Q: The target is a bacterial nuclear transport factor 2 family protein, with this sequence: MKLEKEDDSFVEKVQWLVDRALISELLFSFARALDTKDVVGYIDNYTQDAILELPDPASKSGAAITIHRNEMEDFLRKGLITGYTATHHISTNHQIVITDDTASSRAYLQAVHVKTNPLDHWDAGGWYDCKHIRTPEGWKFTHVKLTAVWITGEPGSIKPA

The starting minibinder is: MKTELEIFLEKVADKSSKELAINFGGVMYEFLALRQGHDPSDKNRTYIITEESQDAFYEELQKARAKQ

Co-folded model of the target and the binder:
Amino acid sequence: MKLEKEDDSFVEKVQWLVDRALISELLFSFARALDTKDVVGYIDNYTQDAILELPDPASKSGAAITIHRNEMEDFLRKGLITGYTATHHISTNHQIVITDDTASSRAYLQAVHVKTNPLDHWDAGGWYDCKHIRTPEGWKFTHVKLTAVWITGEPGSIKPA
Amino acid sequence: MKTELEIFLEKVADKSSKELAINFGGVMYEFLALRQGHDPSDKNRTYIITEESQDAFYEELQKARAKQ
Repeated sequence: MKLEKEDDSFVEKVQWLVDRALISELLFSFARALDTKDVVGYIDNYTQDAILELPDPASKSGAAITIHRNEMEDFLRKGLITGYTATHHISTNHQIVITDDTASSRAYLQAVHVKTNPLDHWDAGGWYDCKHIRTPEGWKFTHVKLTAVWITGEPGSIKPA
Repeated sequence: MKTELEIFLEKVADKSSKELAINFGGVMYEFLALRQGHDPSDKNRTYIITEESQDAFYEELQKARAKQ
């Protein structure tokens, strides 16, 4: 049995809706892993050759520091996880473009960081620009780039690398 | 006599790119506060991170590193 032309278009629209939902869940899972200190879950969202790009204050604004997958655990523990009583990474405004087995996205981020002593917080806002690939285990990140836009509240002392 | 900004830049000038990136928020908050004559420990401020502000920090950092 062969499908009508409109049936093929409907199947494609349904596939797009499913893929969009799965990529959005990946973006939520990314944020949730940071707040629950789930380092393994965070890293498992990436392909083996994936990179995380962060703003590099020691370079002109067009350059970034690259964190490879094998560096992510150490970086996350030193930079984010061990310094705060709690964090909330709020992911919203997901923009997703899907082309066959690849995708790109932007997710807006507002991150609240609750300090241990004194018990107060600082916040940062910005977005992640991401690239994705469909794998047998599901959609994964191949590239994540953070852009910081604003900071409110005093973040505190420089932490060791 | 060194300014507070000069003292801050000397402190960060001997830090690696990874140390500065881990502390990006703290580094930029203090830089922007000091350049504007604000107290960097003031918890009631909001700063915008722009390409221009990041390039300004980069240029000051390079000057400070050259003096080390």

Every structure and every verdict on binding here comes from prediction, with nothing measured.

How does a candidate with K18H and Y47E fare?

A: It ranks far worse than the start. The binder's Lys18 lay against target Ile65 and formed a salt bridge with Glu71, while its Tyr47 paired backbone to backbone with target Ile151. The mutant has no reliable predicted pose, and either mutation could be responsible.

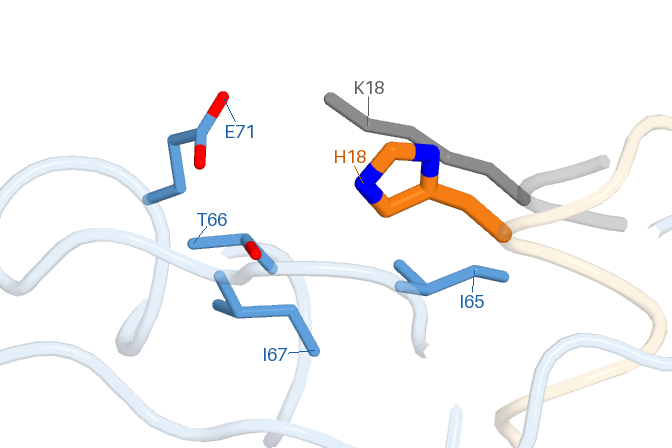
K18H beside target Ile65, Thr66, Ile67 and Glu71, with the old side chain gray, the new one orange and target residues blue. In every panel, a dashed line is a polar contact in that particular model; a bond that most other predictions lack is treated as absent in the text.

Q: What about N23Y with Y29G?

A: That pair ranks worse. Binder Tyr23 hydrogen-bonds to the backbone of target Lys78, but gives up asparagine's contact with Ile158 and its bond to the Lys159 backbone. Glycine at 29 only grazes target Ile151, where tyrosine covered Ile151, Gly153, Glu154 and Pro155. Both losses may matter.

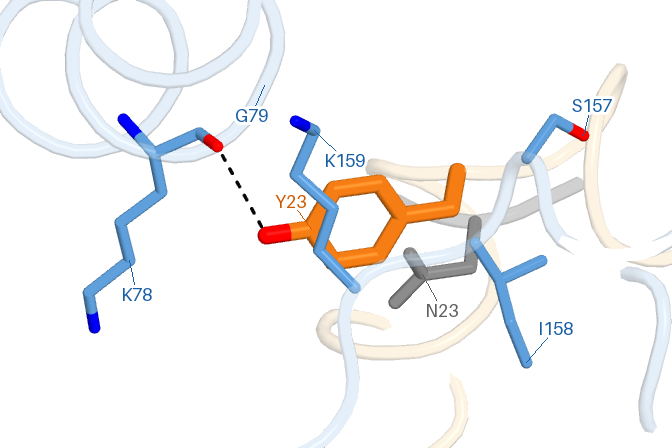
N23Y with target Lys78, Gly79, Ser157, Ile158 and Lys159.

Q: And F24L together with K43D?

A: The candidate ranks worse. Binder Leu24 still meets target Pro55 and Pro57 but falls short of Ala148, which phenylalanine reached. Reversing the charge at binder position 43 also removes a salt bridge to target Asp120. The two effects cannot be separated.

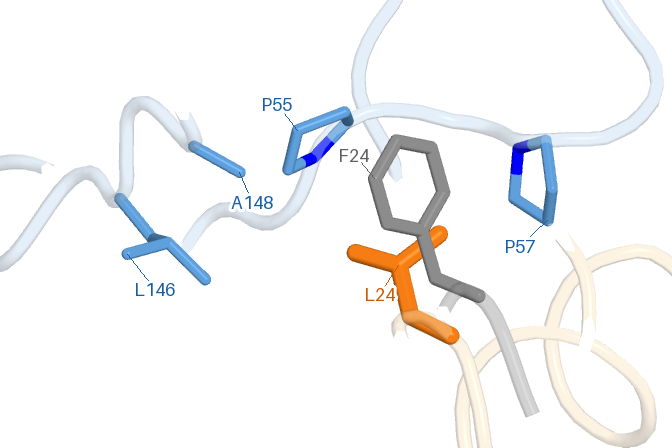
F24L among target Pro55, Pro57, Leu146 and Ala148.

Q: What do I48F and I49M do in the binder's strand?

A: They rank worse, despite adding contacts. Phe48 rests on target Trp150, which isoleucine hardly touched, and Met49 adds target Ala148 while keeping Val149 and Ile151. Elsewhere, binder Asn23 loses its hold on target Lys159, so the local gains may come at a cost.

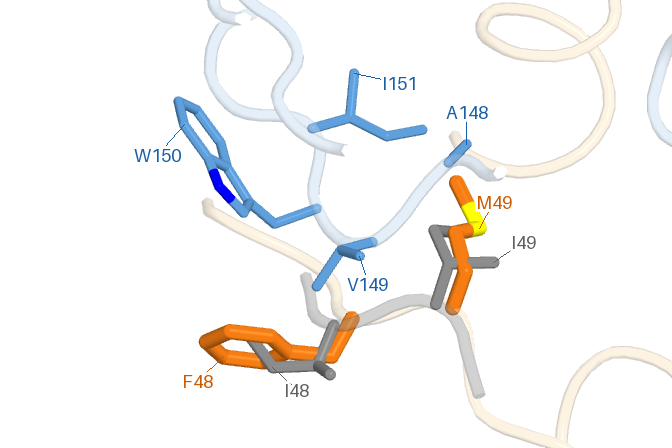
I48F and I49M alongside target Ala148, Val149, Trp150 and Ile151.

Q: Suppose the mutations are N23I and T46V?

A: The ranking is far worse. Binder Ile23 keeps target Ile158 but loses Lys159, and Val46 touches target Thr152 without threonine's hydrogen bond. Each swap removes a hydrogen-bonding side chain, which plausibly suits these partly polar sites poorly.

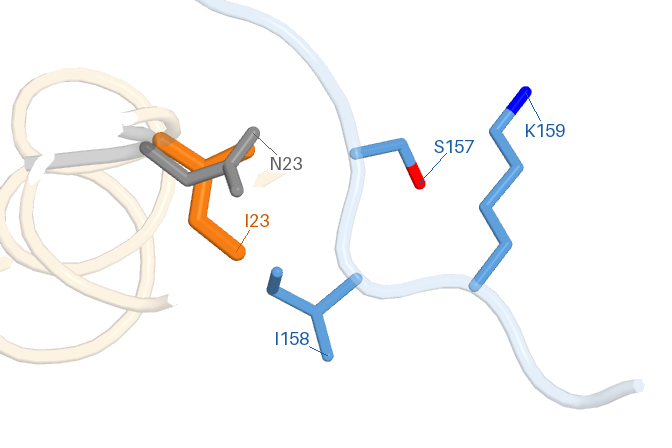
N23I near target Ser157, Ile158 and Lys159.

Q: How do F24Y and D55E compare?

A: They rank about level with the start, which remains the best design so far. Binder Tyr24 meets target Pro55, Pro57 and Ala148 just as phenylalanine did. Glu55 touches target Ser61 but loses aspartate's hydrogen bonds to it. Binder Asn23 also lets go of target Lys159, though binder Lys15 picks up a bond to that backbone.

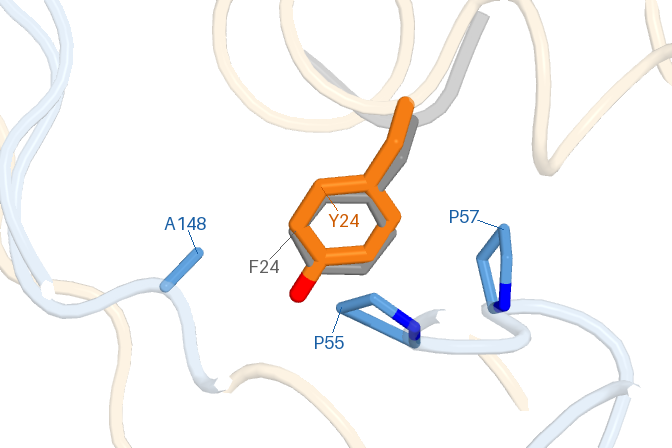
F24Y with target Pro55, Pro57 and Ala148.

Q: What happens with L20W alone?

A: It ranks far worse. The binder's Leu20 sat against target Pro57, and with tryptophan the prediction finds no dependable placement. The large ring is probably too bulky for that spot.

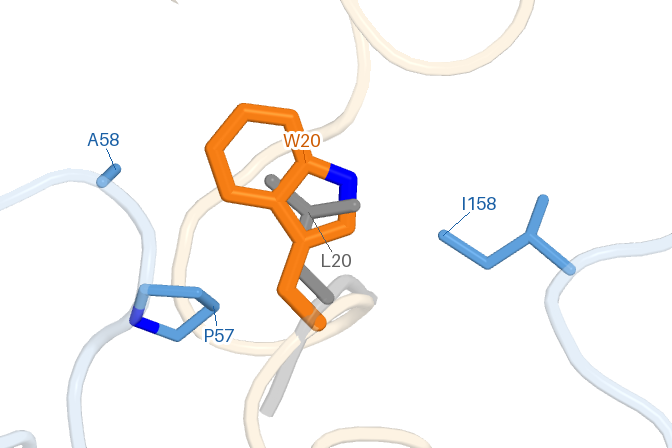
L20W next to target Pro57, Ala58 and Ile158.

Q: Where does A21N with I22L land?

A: Roughly even, so neither is kept. Binder Ala21 touched target Ile65; asparagine adds Leu54, Phe75 and a hydrogen bond to the Pro55 backbone. Leu22 retains target Phe75 and Lys78 but drops Gly79 and Ala161, and binder Asn23 loses target Lys159. Gains and losses may cancel.

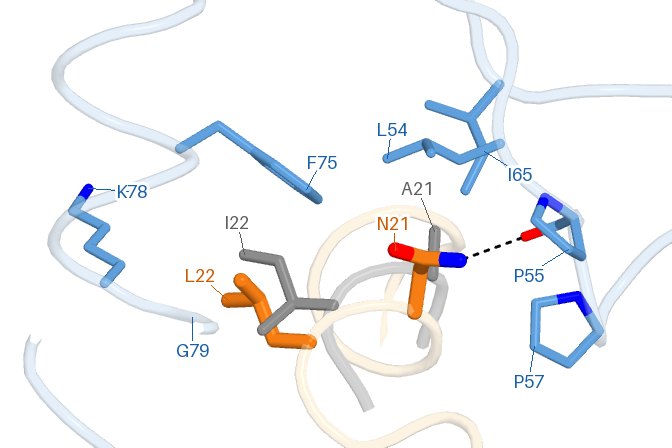
A21N and I22L amid target Leu54, Pro55, Pro57, Ile65, Phe75, Lys78 and Gly79.

Q: And P40N, in the binder's loop?

A: This candidate ranks far worse, with no trustworthy pose. Pro40 only brushed target Glu154, so contacts do not explain the drop. Proline's rigidity may help shape the loop leading into the binder's strand.

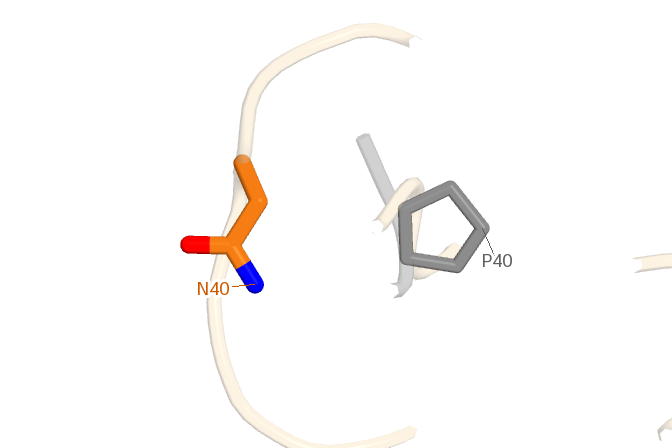
P40N laid onto the earlier design's pose, with no target residue near enough to draw.

Q: What does N23F do by itself?

A: It ranks far worse, and the binder's placement becomes uncertain. Phenylalanine cannot make the side-chain hydrogen bond that Asn23 offered the target's Lys159 backbone. Since level-ranking candidates also lose that bond, the ring's bulk or nonpolar character probably contributes.

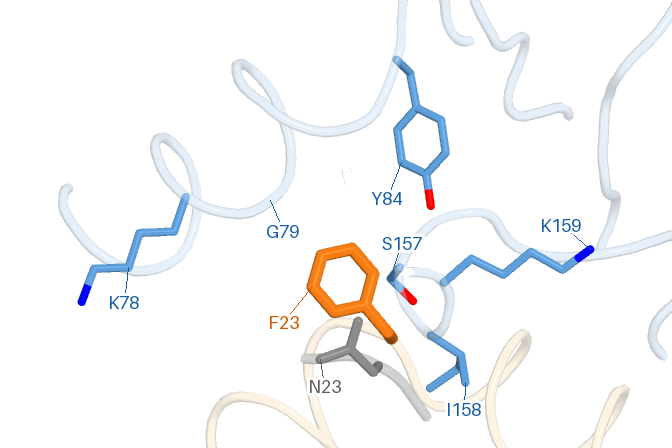
N23F with target Lys78, Gly79, Tyr84, Ser157, Ile158 and Lys159.

Q: How about Y29R plus T46Y?

A: Far worse is the ranking, again without a credible pose. The binder trades Tyr29's flat ring over target Ile151 and Pro155 for a flexible, charged chain, and Thr46, which hydrogen-bonded to target Thr152, for a much larger residue. Either could upset the fit.

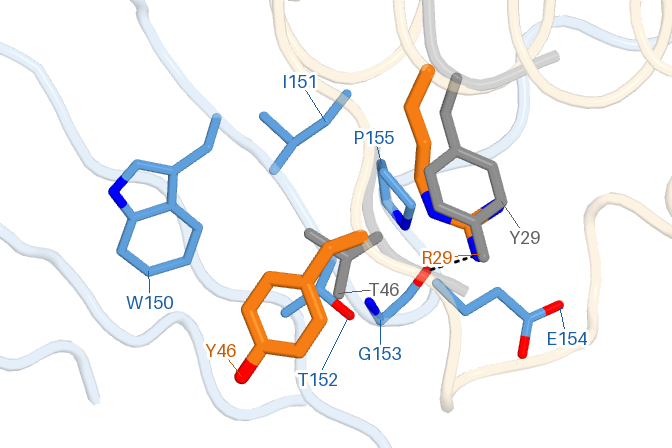
Y29R and T46Y along the target stretch from Trp150 to Pro155.

Q: What comes of I22M and V27F?

A: The ranking hardly moves, and the start stays in place. Binder Met22 keeps target Phe75, Lys78 and Gly79 but not Ala161. Phe27 lies on target Ser157, whereas valine lay on Ile158. These positions seem to tolerate some variety in hydrophobic shape.

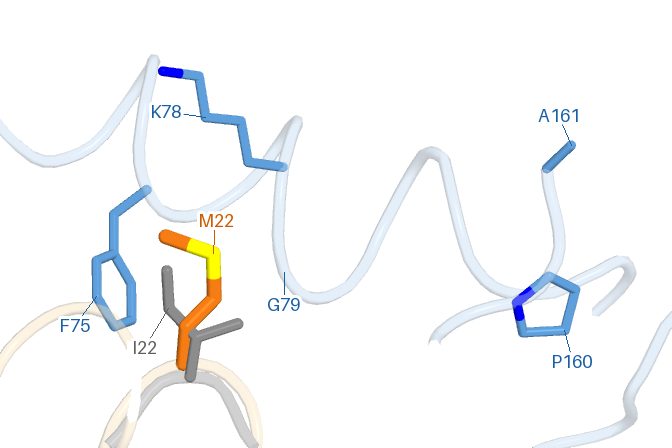
I22M beside target Phe75, Lys78, Gly79, Pro160 and Ala161.

Q: And F57K?

A: It ranks far worse and yields no convincing complex. The binder's Phe57 rested on the target's Pro57. Lysine would bring a charge to that nonpolar contact, and might also disturb the binder's own packing.

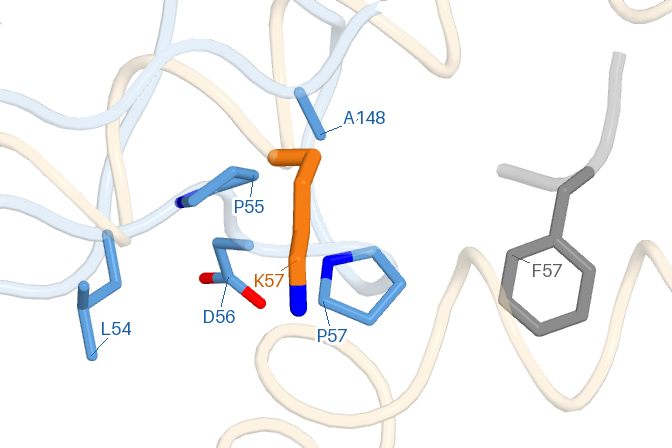
F57K laid onto the earlier design's pose, with target Leu54, Pro55, Asp56, Pro57 and Ala148.

Q: What is the result of K18Y with I22L?

A: It ranks better and becomes the best design so far, so both mutations carry forward. Binder Tyr18 gives up lysine's salt bridge to target Glu71, but spreads over Ile65, Ile67 and Phe75 and hydrogen-bonds to Asp74 and the Phe75 backbone. A ring tipped with a hydroxyl suits a hydrophobic patch with a polar rim. Leu22 again keeps only target Phe75 and Lys78, and binder Ser17 gains a bond to target Asp56. Tyrosine looks the likelier contributor, though it is not tested alone.

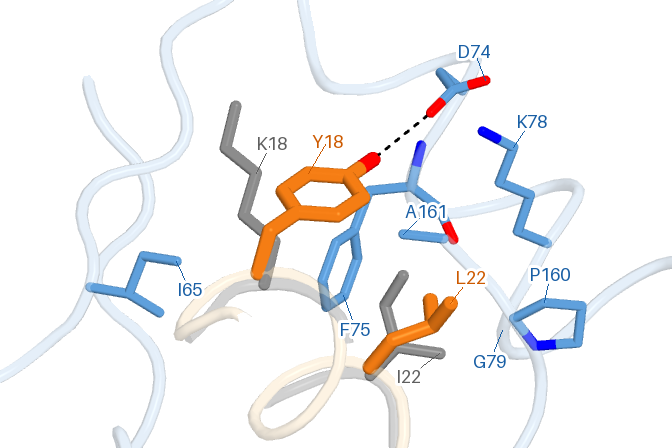
K18Y and I22L with target Ile65, Asp74, Phe75, Lys78, Gly79, Pro160 and Ala161.

Q: On that design, how do G25A and F57L fare?

A: They rank better still, and both are kept. Binder Gly25 scarcely reached the target, whereas alanine's methyl group meets Trp122 and Pro155; alanine also generally favors a helix. Leu57 preserves the nonpolar contact with target Pro57, which binder Val27 now touches too. Filling a small gap may help, but the credit belongs to the pair.

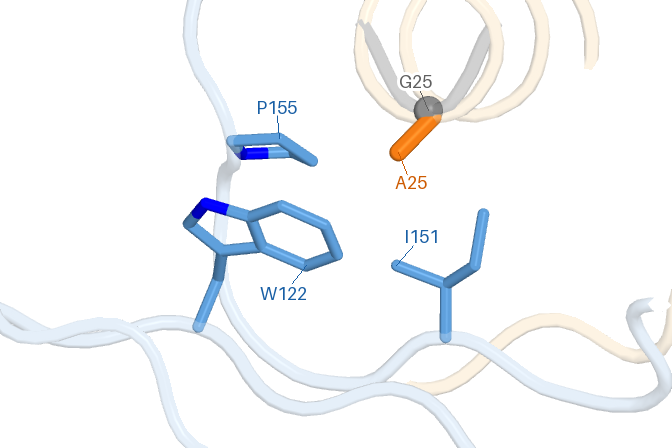
G25A near target Trp122, Ile151 and Pro155.

Q: What about L20M and M28L?

A: The candidate ranks far worse than the best design so far. Binder Leu20 lay on target Pro57 and Met28 grazed Ile151, but neither replacement keeps a stable target contact. The pose shifts, and binder Tyr18 loses its bond to the target's Phe75 backbone. Even similar hydrophobic residues may change how this helix seats.

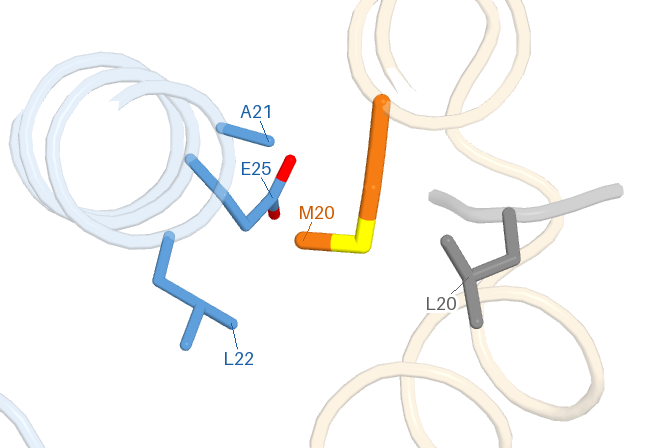
L20M with the old binder laid onto the new pose, showing target Ala21, Leu22 and Glu25.

Q: And L20I on its own?

A: That ranks worse. Isoleucine still touches target Pro57, but binder Phe24 loses target Ala148, Val27 loses Pro57, and Gln54 loses Ser61. Isoleucine branches nearer the backbone, which may nudge its neighbors. With tryptophan and methionine also in poorer candidates, leucine's particular shape seems to matter.

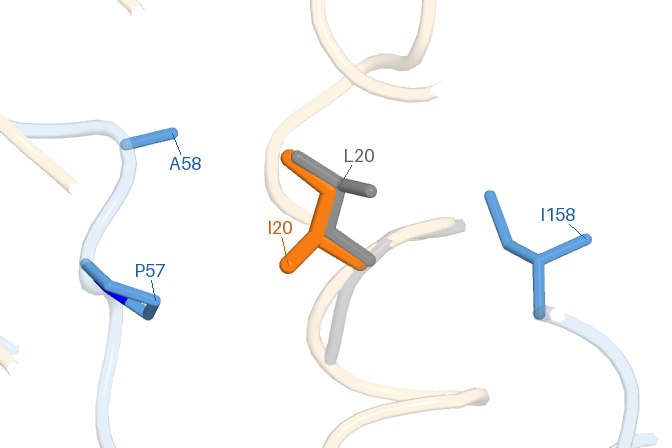
L20I beside target Pro57, Ala58 and Ile158.

Q: How does I49M do alone?

A: It ranks far worse. Like Ile49 in this design, methionine touches target Ala148, Val149 and Ile151 and pairs with the Val149 backbone, so local contacts give no explanation. Farther away, binder Tyr18 loses its hydrogen bonds and its packing against target Phe75. The stiffer, strand-favoring isoleucine may help hold the whole binder in position.

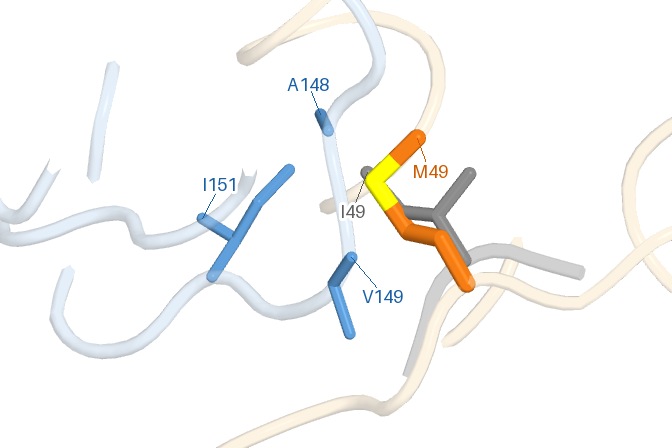
I49M against target Ala148, Val149 and Ile151.

Q: What does A21T do?

A: It ranks better and is kept. Binder Ala21 by now touches target Ile65 and Phe75; threonine retains both, adds Leu54 and hydrogen-bonds to the Pro55 backbone. Its methyl and hydroxyl groups suit a nonpolar pocket with an available backbone partner. Asparagine made the same contacts without a gain, but in a different background, so threonine's compactness is only a possible advantage.

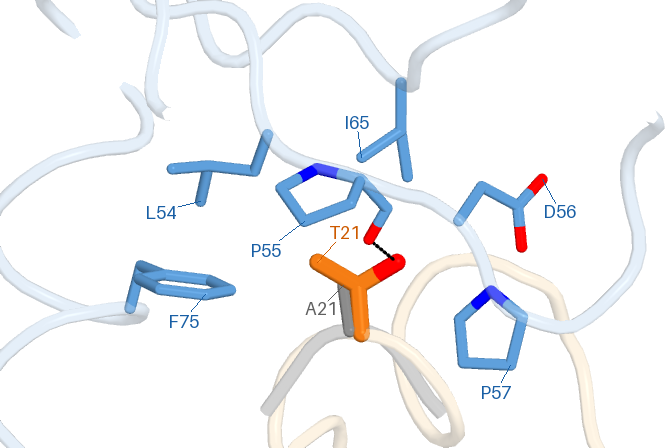
A21T among target Leu54, Pro55, Asp56, Pro57, Ile65 and Phe75.

Q: Which design is best overall?

A: The one carrying K18Y, A21T, I22L, G25A and F57L. It ranks far better than the start and has a confidently predicted interface. Its sequence is: MKTELEIFLEKVADKSSYELTLNFAGVMYEFLALRQGHDPSDKNRTYIITEESQDALYEELQKARAKQ

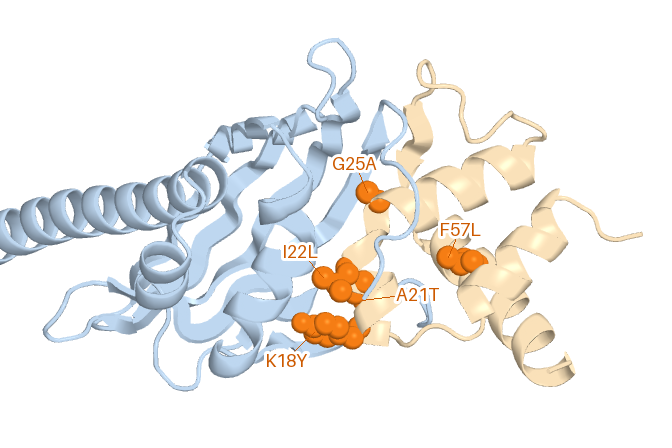
The final complex, with the target pale blue, the binder pale orange and side chains that differ from the start as orange spheres.

Q: What does this target want from a binder?

A: The predictions favor a closely fitted second helix. That means tyrosine at binder position 18, covering target Ile65, Ile67 and Phe75 while bonding to Asp74, and threonine at 21, reaching Leu54 and the Pro55 backbone. They favor leucine at 20 against target Pro57, asparagine at 23 by Lys159, an aromatic ring at 24 reaching Ala148, alanine at 25 against Trp122, and tyrosine at 29 over Ile151 and Pro155. Positions 22 and 27 appear to accept more than one hydrophobic residue.

Beyond that helix, the favored design pairs its backbone with target Val149, Ile151 and Gly153. It keeps binder Ile49 in the strand, Thr46 bonded to target Thr152, Lys43 near target Asp120, and Pro40 in the loop. Its third helix lies along the target loop from Pro57 to Ser61, with a nonpolar residue at binder position 57.

The single mutations argue against tryptophan or isoleucine at 20, phenylalanine at 23, asparagine at 40, methionine at 49 and lysine at 57. Warnings from paired mutations are less certain. Overall, the predictions favor filling gaps and adding hydrogen bonds where the existing contacts can largely stay in place.